Biochemist: The target is an antitoxin epsilon/PezA domain-containing protein from Selenomonas, possibly just one domain of it.

Its sequence is: MIPYEVIEAKEILHEGIAELLADVNRIKERMGIDRYDTVQPISLVQQNLRVTLHNILGDSYNTMEDIQRLRQTFENARTYIRELETNHAG

The binder is a nanobody, numbered sequentially along its chain, and starts as: QVQLQESGGGLVQAGGSLRLSCAASGSTSSINFMGWYRQAPGKEREFVAGIVQAGLIFYADSVKGRFTISRDNDTVYLQMNSLKPEDTAVYYCAADTWNRSRRGGSEFYWGQGTQVTVSS

Predicted complex (target, then binder):
Amino acid sequence: MIPYEVIEAKEILHEGIAELLADVNRIKERMGIDRYDTVQPISLVQQNLRVTLHNILGDSYNTMEDIQRLRQTFENARTYIRELETNHAG
Amino acid sequence: QVQLQESGGGLVQAGGSLRLSCAASGSTSSINFMGWYRQAPGKEREFVAGIVQAGLIFYADSVKGRFTISRDNDTVYLQMNSLKPEDTAVYYCAADTWNRSRRGGSEFYWGQGTQVTVSS
Repeated sequence: MIPYEVIEAKEILHEGIAELLADVNRIKERMGIDRYDTVQPISLVQQNLRVTLHNILGDSYNTMEDIQRLRQTFENARTYIRELETNHAG
Repeated sequence: QVQLQESGGGLVQAGGSLRLSCAASGSTSSINFMGWYRQAPGKEREFVAGIVQAGLIFYADSVKGRFTISRDNDTVYLQMNSLKPEDTAVYYCAADTWNRSRRGGSEFYWGQGTQVTVSS
């Protein structure tokens, strides 16, 4: 049985990841990076977020320890993406 | 301007290990990514492993569990264990910076490459 706090944390992270992903292609476009690129750092981060989004509501990440590691990874990705956005504001 | 210098390549038997190093010099405070790419003869250059500035580490699926990337200041390392003949390639260090794209693009700084050869 997965604790309720884990389920709630997964839902919050899922929404945050989806919200960040919604901006990534726009930021790639401002940087001149092809939306189908797979090797640039922003594309690596984008793919990691997509995989996480796909997996987070499944049977992975079943403890608050898992969630805390995932939250840290997401916050690092968000910081990177938002710094890129600032440097390429247009 | 950033310059990258690889070292640590060589010849090794399948199942063996190598450790690659890449030292960055020049305007290194602007670096937001360092990583490794590889190119085998007749193939396109492919991503191997990388570290984004905020501590995000990425691996190609073909090397997960066998290769470990790490960074100490302006030097990045690639520990390659359980090497296979298909890992044979020239390995290139790459770096990206915050202000790289006066044209948007995607021009990494690249090292000269170091040969890794894995014999069966």

Where does it sit?

Structural biologist: On a mostly helical surface, including target P41, L44, V45 and Y80, bordered by a loop carrying V39 and Q40. All the complexes are modeled, and the binding outcomes are predicted from them, not measured. Each variant is compared with the reference, the best design so far.

Biochemist: What happens with F to L at position 58, D to Y at position 96 and F to A at position 108?

Structural biologist: They are predicted to strengthen binding, and this variant becomes the reference. In CDR2, leucine keeps phenylalanine's contacts with target L44, V45 and N48. In CDR3, Y96 lies against target Q40 and P41, where aspartate only grazed P41, while position 108 lets go of P41. The new ring plausibly covers that patch better, but the pose also shifts, so no single replacement gets the credit.

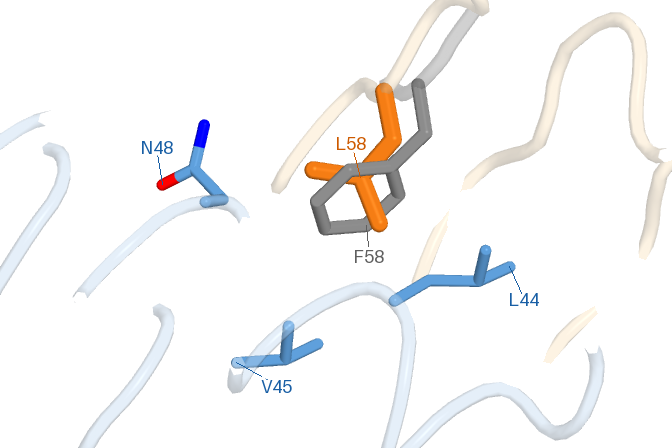
F to L at position 58, with the old side chain gray, the new one orange and target L44, V45 and N48 blue. Throughout, dashed lines are the polar contacts of just the one model drawn; a bond that most other predictions lack is treated as absent in the text.

Biochemist: And Q to R at position 53, with W to K at position 98?

Structural biologist: The pair is expected to enhance affinity, and both carry forward into the reference. Neither residue at CDR2 position 53 touches the target steadily. K98 retains tryptophan's contacts with target E83 and N87 but drops L84, and binder N32 gains a hydrogen bond to E83. Added positive charge may suit this acidic spot.

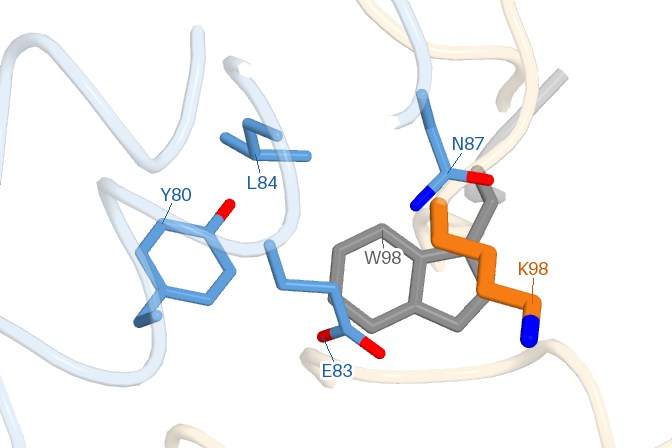
W to K at position 98, beside target Y80, E83, L84 and N87.

Biochemist: What about L to G at position 56 and G to P at position 105?

Structural biologist: Binding is predicted to weaken greatly. Binder L56 rests on target V45 and A77, whereas glycine merely brushes N76. P105 meets target I33 but loses glycine's backbone hydrogen bond to target M31. Proline has no amide hydrogen and restricts the backbone, either of which could matter.

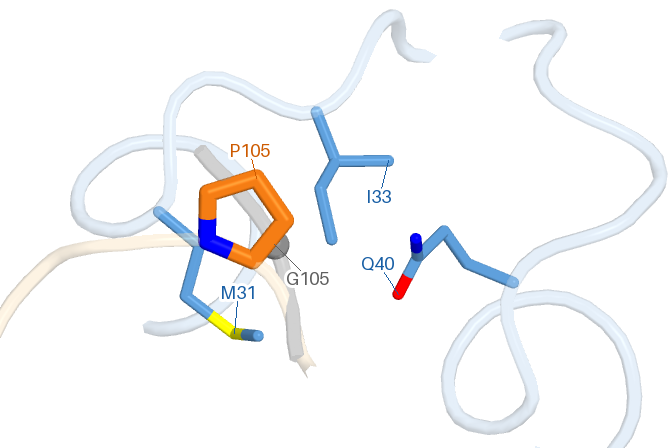
G to P at position 105, near target M31, I33 and Q40.

Biochemist: How do F to H at position 33, L to Y at position 58 and Y to V at position 96 fare?

Structural biologist: They are predicted to be strongly deleterious. No reliable pose emerges, so the new contacts are unknown. In the reference, CDR1 residue F33 covers target P41 and L44, which binder Y96 and L58 respectively also touch. More polar or smaller side chains may fit this hydrophobic patch poorly.

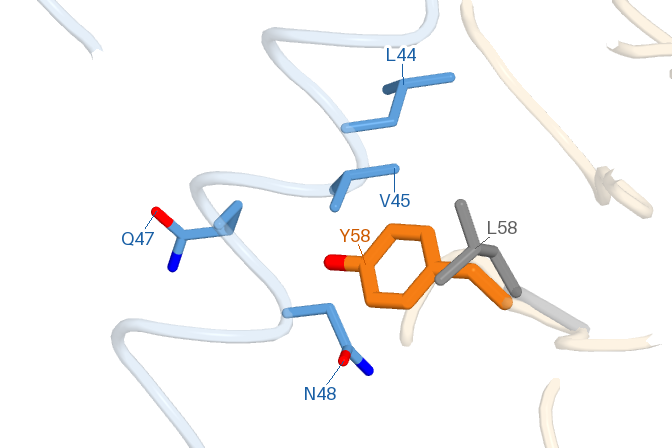
L to Y at position 58, overlaid on the reference pose, with target L44, V45, Q47 and N48.

Biochemist: Take K to Y at position 98, R to Q at position 100 and G to V at position 104. What follows?

Structural biologist: These CDR3 replacements are expected to reduce affinity. Y98 hydrogen-bonds to target E83 and reaches L84, but Q100 gives up arginine's packing against target H88, and position 104 remains peripheral. Binder N32 and S106 lose their hydrogen bonds to target E83 and Q40, perhaps outweighing tyrosine's gains.

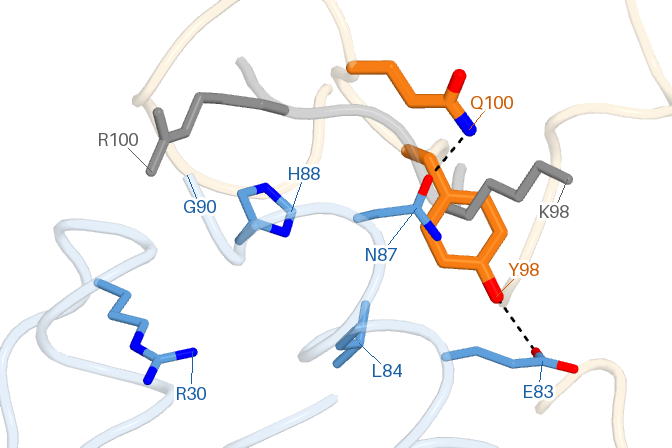
K to Y at position 98 and R to Q at position 100, with target E83, L84, N87 and H88.

Biochemist: And L to R at position 56, R to L at position 100 and G to P at position 104?

Structural biologist: That combination is predicted to destabilize the complex severely, leaving its arrangement uncertain. Arginine would bring charge to the nonpolar target V45 and A77, while the other replacements might disturb CDR3 near target H88.

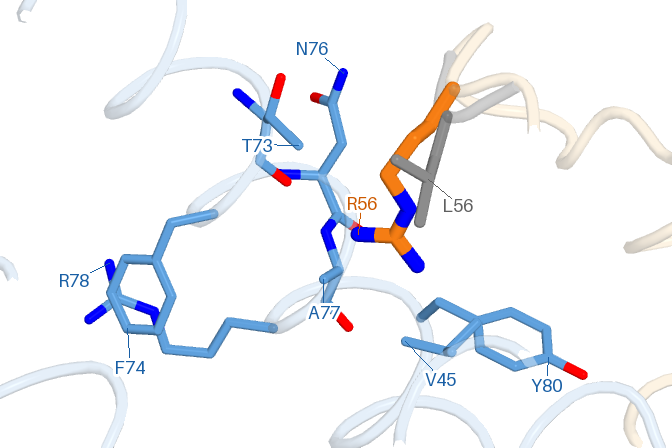
L to R at position 56, overlaid on the reference pose, with target V45, T73, N76 and A77.

Biochemist: What comes of Y to K at position 96, K to V at position 98 and S to N at position 106?

Structural biologist: Much weaker binding is predicted. K96 hydrogen-bonds to target Q40, but position 106 loses its backbone bond there, and V98 keeps target N87 without E83. Binder R53 gains a salt bridge to E83, apparently too little compensation when N32 loses its bond there and F33 leaves target L44.

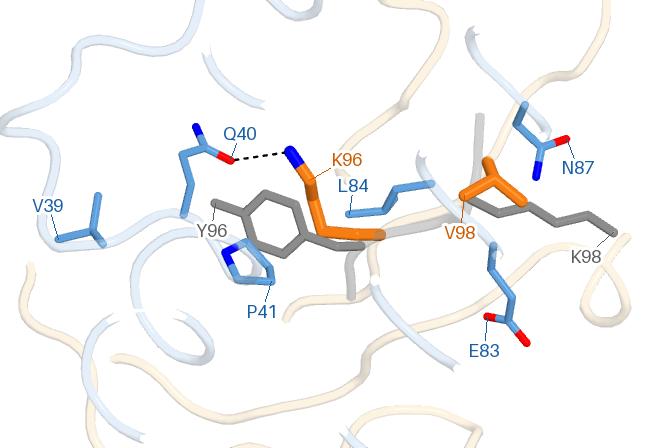
K to V at position 98 and Y to K at position 96, with target Q40, P41, E83 and N87.

Biochemist: How about Y to E at position 96, G to P at position 104 and G to Y at position 105?

Structural biologist: They are expected to reduce affinity sharply. E96 trades target Q40 for a hydrogen bond to Y80, and P104 only skims target M31. Y105 lies against target R30, M31 and H88, but the backbone bonds to M31 and Q40 disappear. The glycines may allow the loop shape those bonds need.

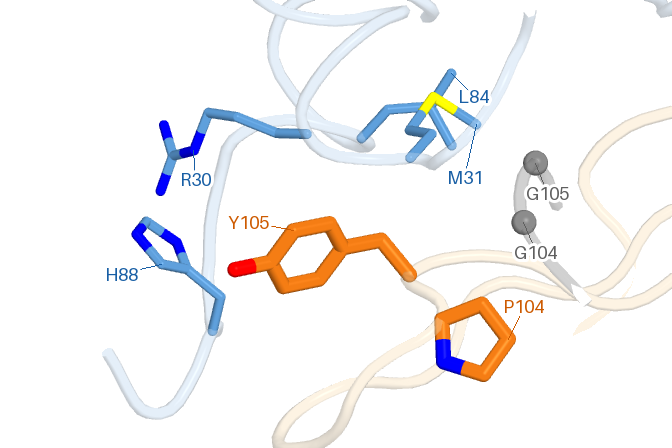
G to Y at position 105 and G to P at position 104, with the old binder overlaid on the new pose, near target R30, M31 and H88.

Biochemist: And L to M at position 58, with K to P at position 98?

Structural biologist: This variant is predicted to be deleterious. Methionine keeps leucine's partners, while P98 retains target N87 but loses E83. Hydrogen bonds from binder N32, G105 and S106 also go, suggesting that proline reshapes CDR3, though its effect is not isolated.

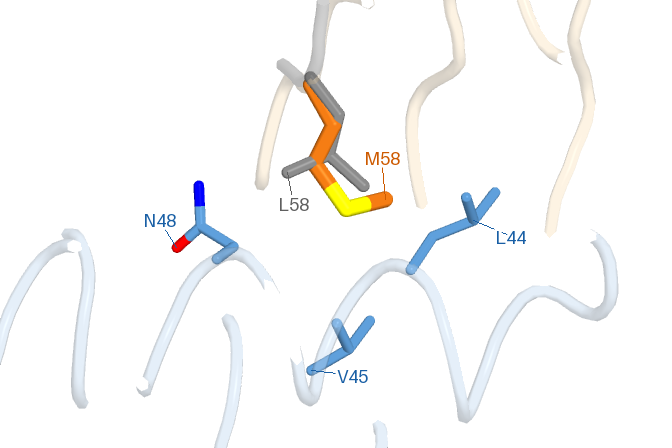
L to M at position 58, against target L44, V45 and N48.

Biochemist: What do Y to F at position 96, K to R at position 98 and S to L at position 106 do?

Structural biologist: They are predicted to weaken binding. F96 adds contact with target V39, and L106 with target P41 and L84, while the backbone bond to target M31 passes from binder G105 to G104. However, R98 only grazes target N87, and neither it nor binder N32 holds E83. That loss may offset the extra hydrophobic packing.

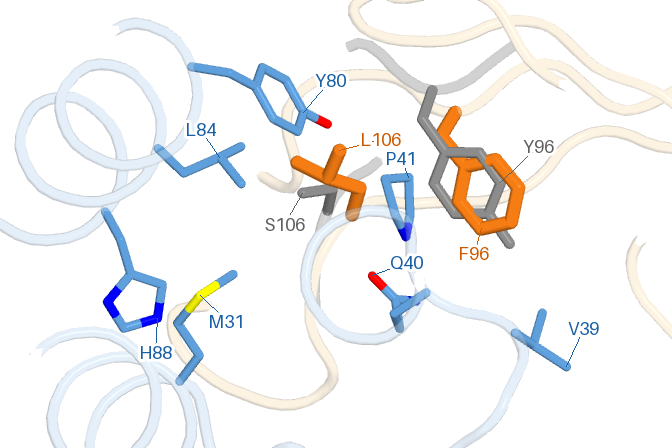
S to L at position 106 and Y to F at position 96, with target V39, Q40, P41 and L84.

Biochemist: What about N to A at position 32, F to L at position 33 and L to M at position 58?

Structural biologist: A large drop in affinity is expected, with no dependable pose. Alanine cannot reproduce asparagine's side-chain bond to target E83, and leucine lacks the ring that covers target P41 and L44. Methionine preserves the local contacts in the earlier variant, which casts suspicion on the CDR1 pair.

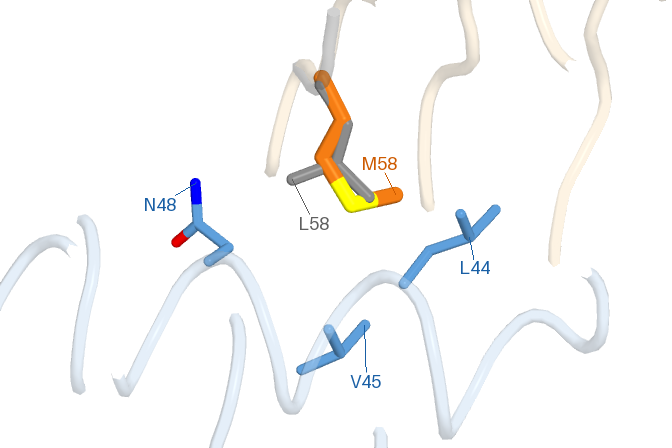
L to M at position 58, beside target L44, V45 and N48.

Biochemist: And F to D at position 33, G to S at position 105 and S to A at position 106?

Structural biologist: These are predicted to destabilize the complex greatly. The pose moves, D33 keeps target P41 but loses L44, and binder N32 leaves target Y80 and E83. S105 loses the bond to target M31. A106 still bonds to target Q40, consistent with that interaction using the backbone.

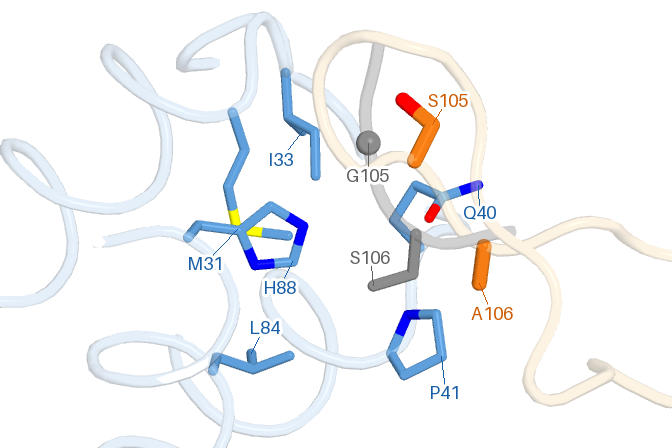
G to S at position 105 and S to A at position 106, near target M31, I33 and Q40.

Biochemist: How does N to D at position 32 fare alongside F to V at position 33?

Structural biologist: The pair is predicted to be highly deleterious, and the binder cannot be placed with confidence. Aspartate could repel target E83, and valine may be too short to span target P41 and L44.

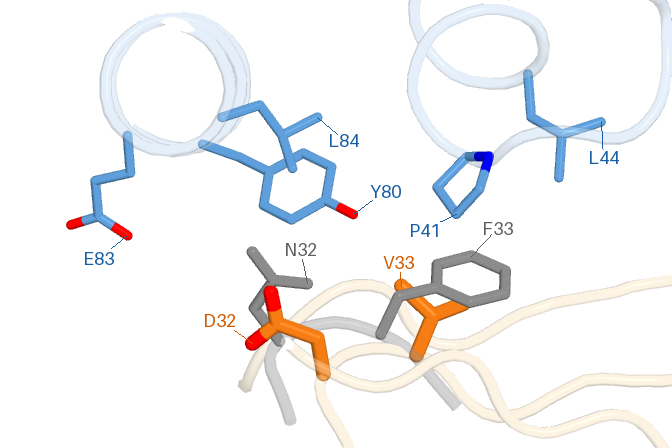
F to V at position 33 and N to D at position 32, with target P41, L44, Y80 and E83.

Biochemist: What of F to D at position 33, G to Y at position 55 and G to N at position 105?

Structural biologist: Predicted binding is far weaker. In a shifted pose, CDR2 residue Y55 engages target N76, T79 and Y80, where glycine hardly reached N76. Yet D33 again loses target L44, N105 exchanges the bond to target M31 for contact with Q40, and binder N32 disengages. The new contacts seem unable to replace the old ones.

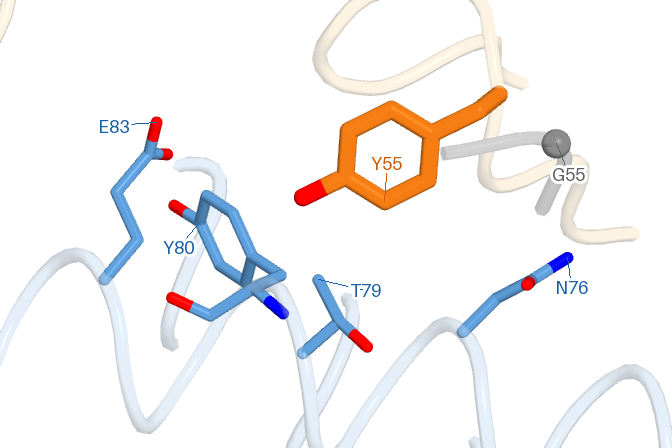
G to Y at position 55, with target N76, T79, Y80 and E83.

Biochemist: And N to F at position 32, with G to H at position 104?

Structural biologist: They are expected to reduce affinity substantially. F32 touches target Y80 and E83 without asparagine's hydrogen bond, and H104 finds no lasting partner. Binder K98 leaves E83, and G105 and S106 lose their backbone bonds, perhaps because histidine alters the loop.

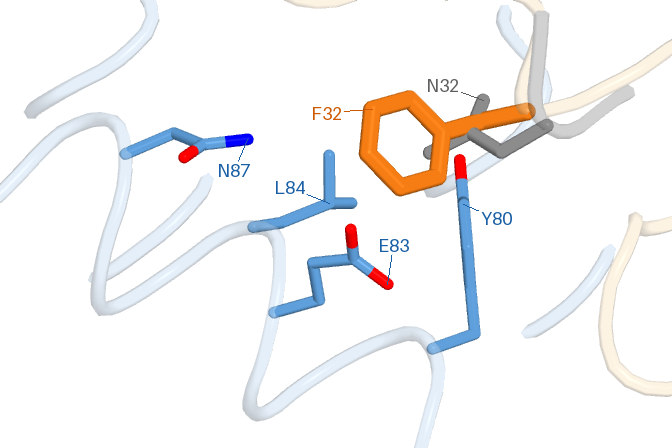
N to F at position 32, near target Y80, E83, L84 and N87.

Biochemist: What happens with N to S at position 32 and L to D at position 58?

Structural biologist: Severe destabilization is predicted, without a trustworthy pose. Serine may not reach target E83, and burying aspartate against target L44 and V45 would probably be costly.

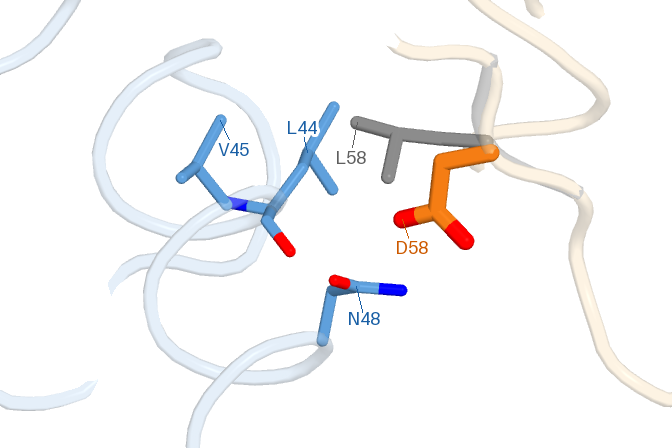
L to D at position 58, overlaid on the reference pose, with target L44, V45 and N48.

Biochemist: How about L to F at position 56 and Y to D at position 96?

Structural biologist: These are predicted to weaken binding greatly. F56 adds target N48 and T73 to leucine's partners, but D96 loses target Q40, keeping only P41. Binder R53 forms a salt bridge with target E83, while binder N32, F33 and A54 lose interactions with E83, L44 and N76, respectively. Removing the ring at 96 or adding bulk at 56 could be responsible.

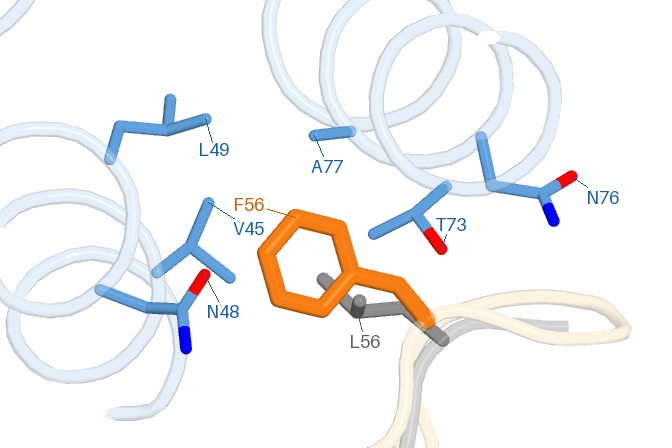
L to F at position 56, with target V45, N48, T73 and A77.

Biochemist: Which design comes out best overall?

Structural biologist: The one combining F to L at position 58, D to Y at position 96, F to A at position 108, Q to R at position 53 and W to K at position 98. It is predicted to bind far more strongly than the start, with a confidently modeled interface.

Its sequence is: QVQLQESGGGLVQAGGSLRLSCAASGSTSSINFMGWYRQAPGKEREFVAGIVRAGLILYADSVKGRFTISRDNDTVYLQMNSLKPEDTAVYYCAAYTKNRSRRGGSEAYWGQGTQVTVSS

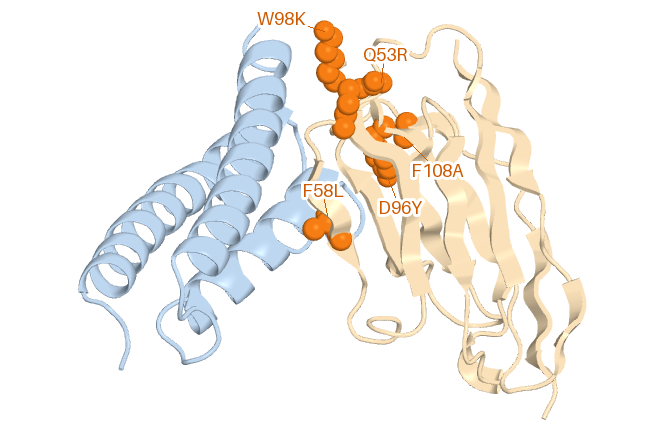
The whole final complex, with the target pale blue, the binder pale orange and side chains that differ from the start as orange spheres.

Biochemist: So what does this target want from a binder?

Structural biologist: Because the replacements come in groups, individual preferences are inferences. The predictions favor aromatic rings at binder positions 33 and 96 around target P41, and leucines at 56 and 58 around target V45. Framework Y37 and F47 support these by contacting target V39 and L44, while binder V52 and A54 meet target Y80 and N76.

At the polar edge, they favor binder N32 hydrogen-bonding to target E83, with binder K98 alongside and R100 against target H88. Glycines at 104 and 105 appear to help CDR3 make its backbone bonds to target M31 and Q40. They disfavor charge on the hydrophobic patch, proline in this stretch of CDR3, and extra packing gained at the expense of those hydrogen bonds.